The starting design was an 80-residue minibinder, modelled with helices 1 and 5 lying against its target, a haloacid dehalogenase-like hydrolase domain protein from Candidatus Woesebacteria.

Target sequence: MIKFVYFDIGGVVVKDFSGNDKWGNFKKLIGVEQEFDKKFDKLYDKYEDEDLNLTREVDSLIPILSEKFKIQFPPDFSLLTYYVDYFQPSTSLWPVITEIKRTSKVGLLTNMYVGMLDLIRDRNLLPSIDWDVVIDSSKVDLQKPDPKIYLLAQKLSGVENGEILFVDNSKKNIDAAKNLGWTIFYFGSSDYEKSSSNLLEFYRNLPL

Starting design: SEIIARAVRNNMLDVLASKRREYKRNRRDPEDSALLARIPAPAELDRLPDEEIVERILREAGVDEGKLEQFRRLGRLAAE

The two are predicted to dock like this:
Amino acid sequence: MIKFVYFDIGGVVVKDFSGNDKWGNFKKLIGVEQEFDKKFDKLYDKYEDEDLNLTREVDSLIPILSEKFKIQFPPDFSLLTYYVDYFQPSTSLWPVITEIKRTSKVGLLTNMYVGMLDLIRDRNLLPSIDWDVVIDSSKVDLQKPDPKIYLLAQKLSGVENGEILFVDNSKKNIDAAKNLGWTIFYFGSSDYEKSSSNLLEFYRNLPL
Amino acid sequence: SEIIARAVRNNMLDVLASKRREYKRNRRDPEDSALLARIPAPAELDRLPDEEIVERILREAGVDEGKLEQFRRLGRLAAE
Repeated sequence: MIKFVYFDIGGVVVKDFSGNDKWGNFKKLIGVEQEFDKKFDKLYDKYEDEDLNLTREVDSLIPILSEKFKIQFPPDFSLLTYYVDYFQPSTSLWPVITEIKRTSKVGLLTNMYVGMLDLIRDRNLLPSIDWDVVIDSSKVDLQKPDPKIYLLAQKLSGVENGEILFVDNSKKNIDAAKNLGWTIFYFGSSDYEKSSSNLLEFYRNLPL
Repeated sequence: SEIIARAVRNNMLDVLASKRREYKRNRRDPEDSALLARIPAPAELDRLPDEEIVERILREAGVDEGKLEQFRRLGRLAAE
């Protein structure tokens, strides 16, 4: 019986750059030439895997990316602010979370850049929900899909692994939770309305 | 353990930040304005050294006793 549901934020509770063309458009906007497209993503992904979701401030990449790819960022440009200014509330999902909270505890389990969650809250991009647990990778120095962040989340939930449902849009993050015996739901960020509907149906059909 | 203790503290501070935002949005309400005044600014919250002080601030911010007991239970877990 599910007693606790953990939600990812990016591409689930908040519409980010997942499942759309905003990342490609961002790279064109800042001047990443076609020939460097894959090299840019490879370098950026390296930092994401290492410490962007831990201790490195994302704006510290500005001089690195500028030098490596000959990009001229505007004065006072902030990658952090730019990303969050393009986020939108995932409004189709928010009532589903409210419904789930009637019968389960709910929490957030999210990989975030330093300061990103605070900015998301300041932009009113989260539902007005009393979350039972919030786990932000940048504040615990652990990130998905490292098993350690899931074990921390399970401990703080106060329930057993078979009693947890995890909702995330990343295959790697889903597989890591599944390997620990969590129930999983892969959220499709290319169609938030359909994924929200499917999640509610999935939840209602879980064994009692 | 130190990671569990840090996560519990982070969750306590997140609740305070959430209450602060709520009361700030409703600051024309005299009760919410008074509650807002009891919550330190975010930079001051990060510097608080003692969970007893954080728990007192949570209580003064109107966090219900059930939530406070949940944090106490998690704190005991962190001490193991």

On binder helix 1, I3, I4 and A7 covered a patch formed by target L142, L152 and K155. Further along, R6, N10 and N11 hydrogen-bonded to target backbone, while D14 and R21 formed salt bridges. Helix 5 contributed K67, L74 and L77. Throughout, residues numbered above 100 are the target's, and the rest are the binder's.

All structures and binding effects here were computed, and none should be taken as an experimental result. Each mutant was compared with the baseline, the best design up to that point.

## Mutant 1

With N10M and Q70H, predicted association with the target improved. On helix 1, M10 traded a hydrogen bond to the target's K139 backbone for packing against that residue. On helix 5, Q70 had only grazed target D132, whereas H70 lay against it and hydrogen-bonded to its backbone. Either substitution could have helped, and both entered the baseline.

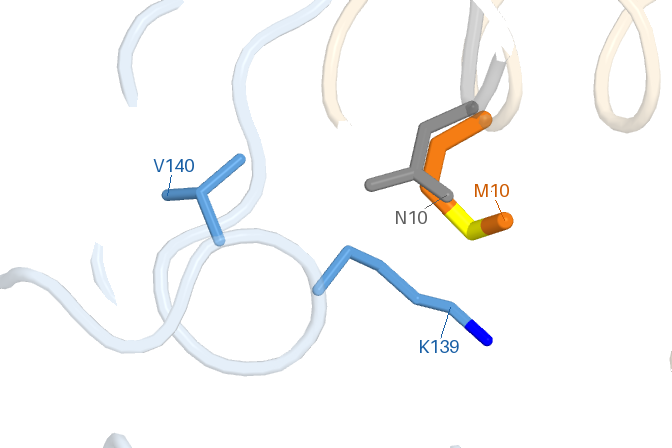
N10M beside target K139 and V140, with the old side chain gray, the new one orange and target residues blue. In every panel, a dashed line is a polar contact in that particular model; some don't hold up in repeat predictions, and the text doesn't count them.

## Mutant 2

For I3M with V8L, predicted binding was much lower. I3 had nestled against target L142 and L152, while V8 brushed L156. The mutant could not be placed reliably, so its contacts were unknown. Both replacements were hydrophobic, suggesting that shape mattered too.

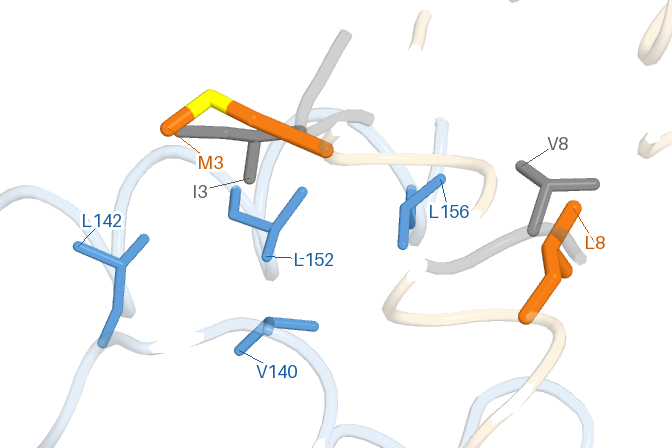
I3M and V8L overlaid on the earlier pose, near target V140, L142, L152 and L156.

## Mutant 3

The I4V substitution helped predicted binding. Valine retained isoleucine's contacts with target L152 and K155 and added L156. Binder L77 gained a backbone hydrogen bond to K155, although E80 lost a salt bridge to it. The smaller side chain may have let helix 1 settle more snugly, and this became the baseline.

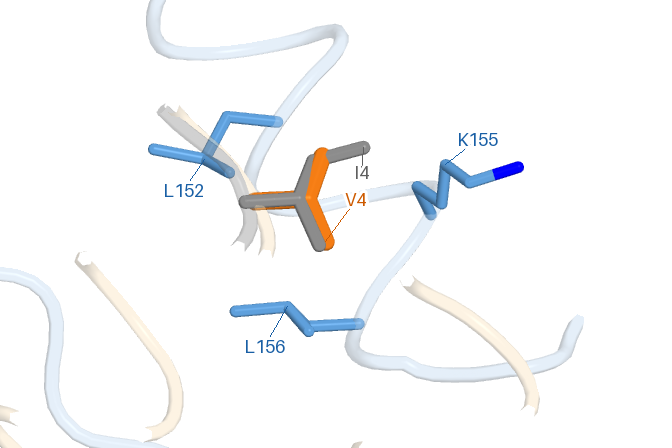
I4V beside target L152, K155 and L156.

## Mutant 4

V4F with M10Q was predicted to be far worse. No dependable binding arrangement emerged. Phenylalanine may have crowded valine's site by target L152, or the more polar glutamine may have suited K139 less than methionine did.

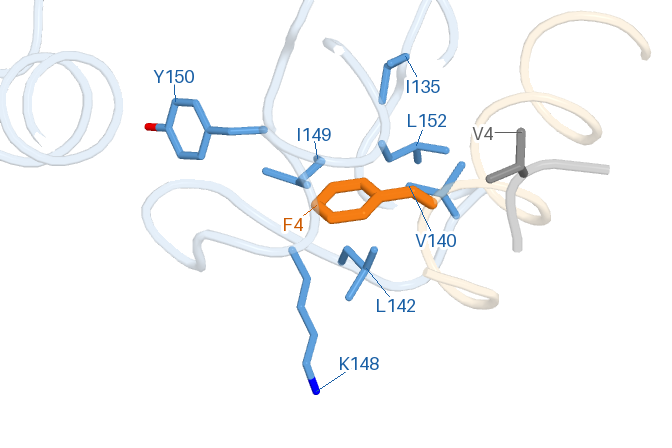
V4F overlaid on the earlier pose, near target V140, L142, I149 and L152.

## Mutant 5

Against the baseline, the modelled hold of R21K with K67Y was much looser. R21 had formed a salt bridge with target D122, and K67 had paired with D130 while bonding to the W131 backbone. The mutant's placement was uncertain, but tyrosine could not have supplied the charge that complemented D130.

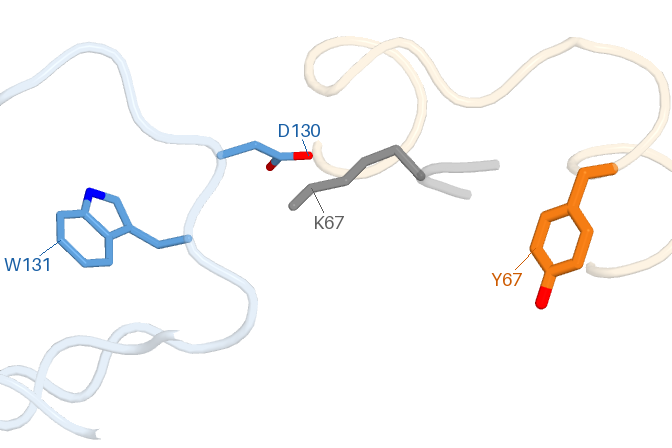
K67Y overlaid on the earlier pose, beside target D130 and W131.

## Mutant 6

With L77F and A78I, predicted association deteriorated sharply. On helix 5, L77 had rested on target L156, with A78 just reaching K155. Enlarging both neighbours may have obstructed that fit, though there was no trustworthy model to confirm it.

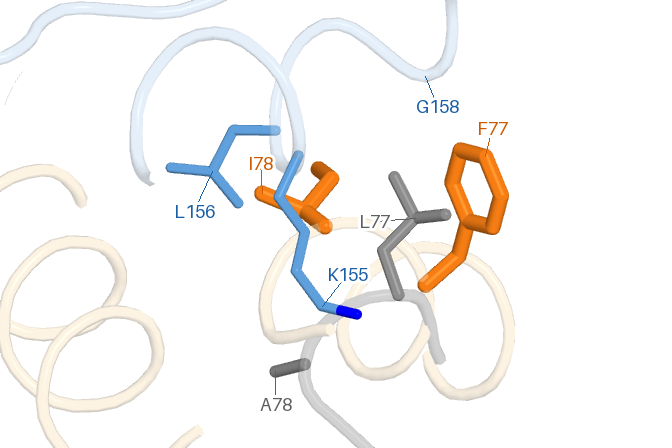
L77F and A78I overlaid on the earlier pose, near target K155, L156 and G158.

## Mutant 7

For R21N with L77Y, computed binding was lower. Short, neutral N21 gave up the salt bridge to target D122 and scarcely reached R121. Y77 spread across K155, L156 and G158, but its backbone bond to K155 disappeared, as did V4's contact with L156. Broader coverage apparently did not offset these losses.

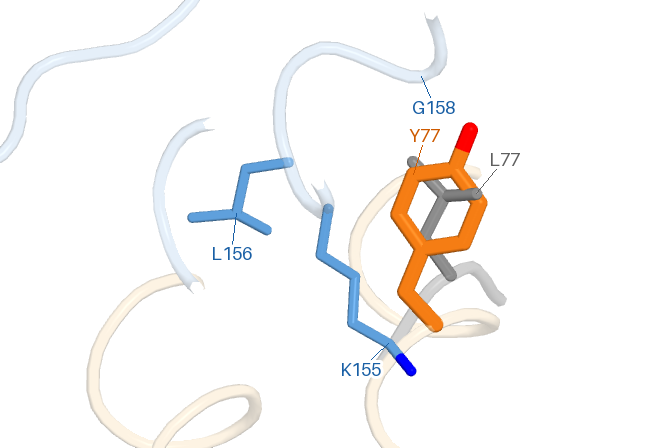
L77Y beside target K155, L156 and G158.

## Mutant 8

The R6K and V8I pair hurt predicted binding. K6 lost arginine's hydrogen bond to the target's K139 backbone. I8 packed against L156 more fully than valine had, but V4 and L77 both left that residue, so one hydrophobic contact may simply have displaced others.

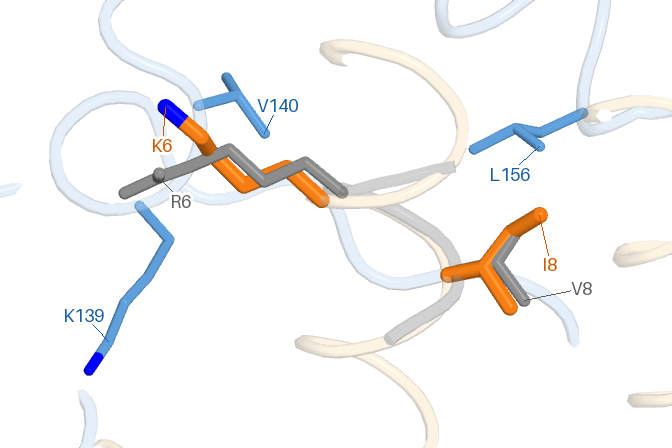
R6K and V8I near target K139, V140 and L156.

## Mutant 9

N11D was predicted to be far worse, leaving no credible placement. Midway along helix 1, N11 had rested on target V134 and hydrogen-bonded to the backbone of that strand. Aspartate has nearly the same shape, so the likely causes were the loss of the amide donor and a negative charge brought against the target.

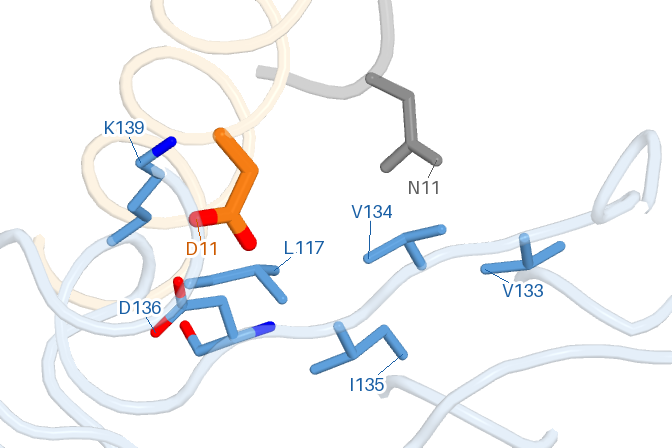
N11D overlaid on the earlier pose, near target V133, V134, I135 and D136.

## Mutant 10

Relative to the baseline, R6I with R73W had a much weaker predicted grip, and its position was unresolved. Tryptophan removed a positive charge near target K105 but added considerable bulk to helix 5. Isoleucine could not reproduce R6's side-chain hydrogen bond to K139. Either might have been responsible.

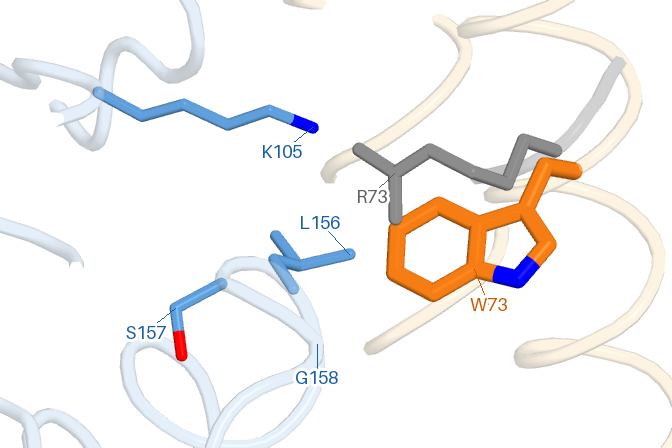
R73W near target K105, L156, S157 and G158.

## Mutant 11

With V4I and R27V, modelled association fell steeply. Restoring isoleucine kept target L152 and K155 but surrendered L156, consistent with mutant 3. Loop position 27 made no lasting target contact either way. The contacts did not explain so large a drop.

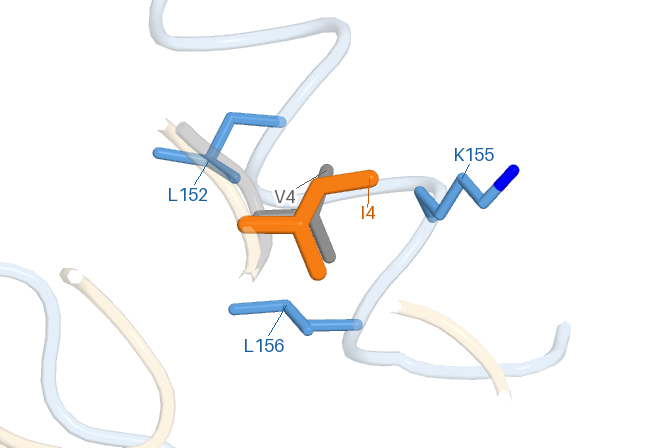
V4I beside target L152, K155 and L156.

## Mutant 12

For L77V with E80Q, predicted binding was lower. V77 touched target K155 but lost both leucine's packing on L156 and the backbone bond to K155, perhaps because it was too short. At the binder's tip, Q80 lost glutamate's faint contact with K155.

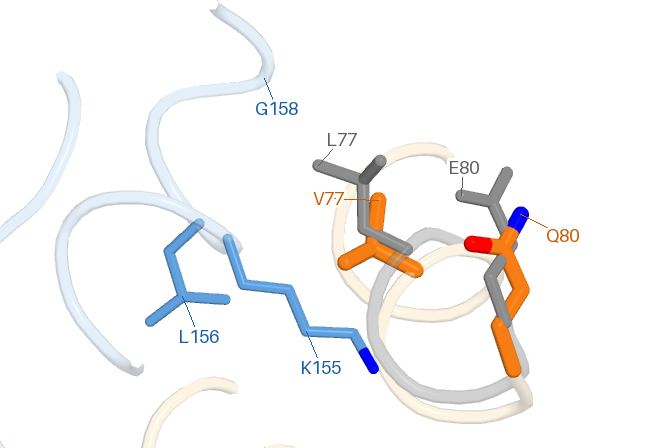
L77V and E80Q near target K155, L156 and G158.

## Mutant 13

The D14E and R21Y pair weakened predicted binding. E14 kept the salt bridge to target R121 and added one to K139, but now approached acidic D136 as well as D118. Y21 lay against R121 and D122 without arginine's salt bridge. Added repulsion or the lost charge pair may have outweighed the gain.

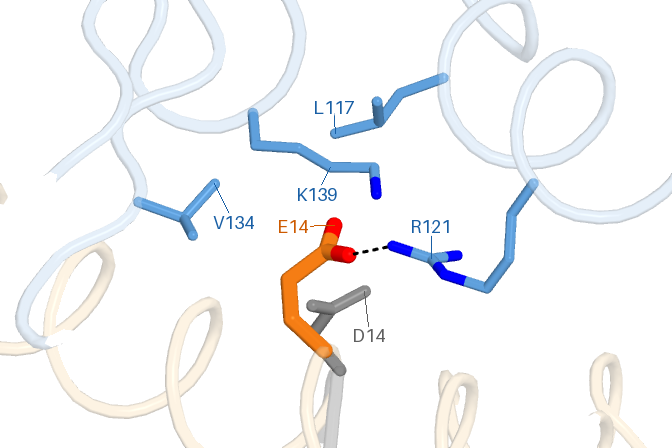
D14E near target L117, R121, V134 and K139.

## Mutant 14

D14I came out worse in the prediction. Isoleucine escaped the repulsion from target D118 and packed on V134, but forfeited the R121 salt bridge, and V4 slipped off L156. This lone substitution suggested that aspartate's charge was worth more here than hydrophobic contact.

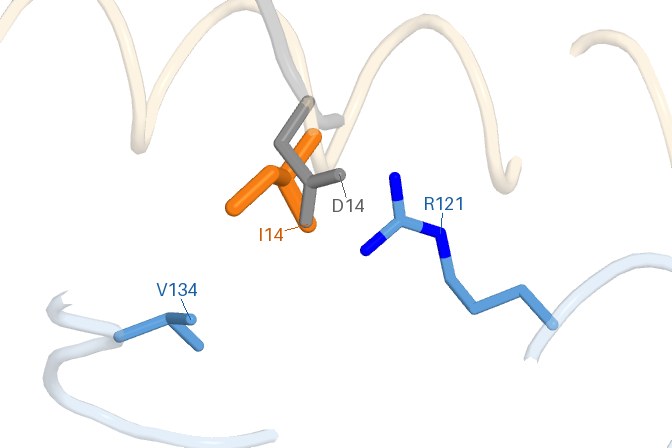
D14I beside target R121 and V134.

## Mutant 15

Judged against the baseline, V4E with D50S had a firmer predicted hold. E4 still packed on target L152 and K155 and added a salt bridge to the lysine. V8 picked up L156 as position 4 and L74 let go of it. Loop position 50 stayed off the interface, making the new charge pair the likelier, though unproven, explanation. Both substitutions joined the baseline.

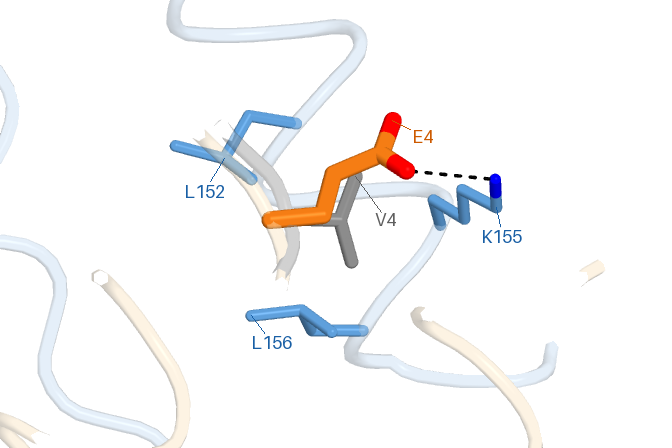
V4E beside target L152, K155 and L156.

## Mutant 16

With D14N and L74R, predicted association worsened greatly, and no convincing complex formed. Asparagine removed the charge that had paired with target R121. Arginine put a long, charged side chain where L74 had skimmed D132, V133 and L156. Their effects could not be separated.

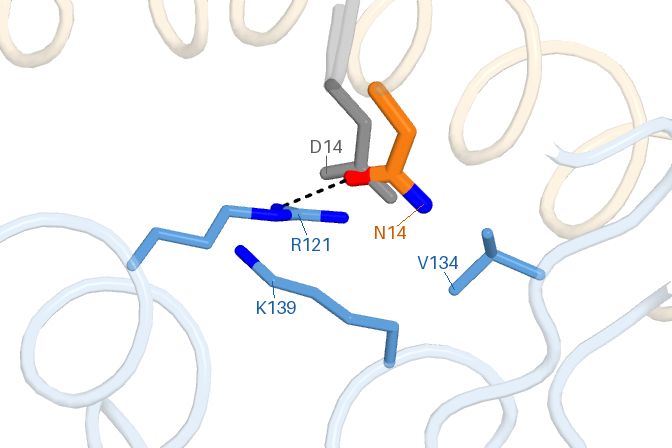
D14N overlaid on the earlier pose, near target R121, V134 and K139.

## Mutant 17

For R6K with R25M, predicted binding was about steady, and the baseline was retained. This time K6 preserved the hydrogen bond to the target's K139 backbone, so lysine could serve here despite mutant 8. M25 lost only a glancing contact with N124.

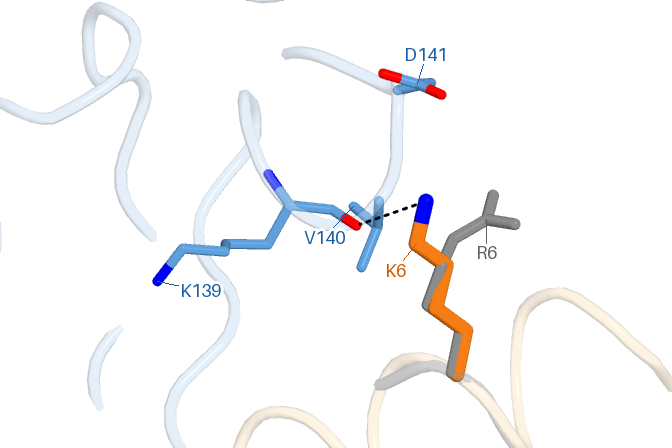
R6K beside target K139, V140 and D141.

## The final design and its lessons

Mutant 15 was the best overall. Carrying I4E, N10M, D50S and Q70H relative to the start, it was predicted to bind far better, with a confidently modelled interface.

Final design: SEIEARAVRMNMLDVLASKRREYKRNRRDPEDSALLARIPAPAELDRLPSEEIVERILREAGVDEGKLEHFRRLGRLAAE

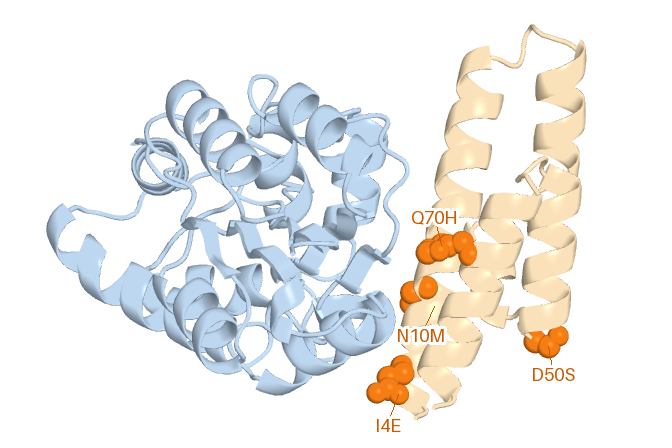
The final complex, with the target pale blue, the binder pale orange and side chains differing from the start shown as orange spheres.

Around target L152, K155 and L156, the predictions favored modestly sized side chains: binder A7, V8 and L77 for packing, and valine or, apparently better, glutamate at position 4. Mutants with aromatics at 4 or 77 fared worse, though each carried a second substitution.

Elsewhere the predictions favored backbone hydrogen bonds and complementary charges. These came from N11 at target V134, arginine or lysine at position 6 by K139, D14 opposite R121, R21 opposite D122, and K67 opposite D130. M10 on K139 and H70 on D132 were favored as a pair. The clearest things to avoid, each tested alone, were an acid at position 11, isoleucine in place of the acid at 14, and isoleucine rather than valine at 4.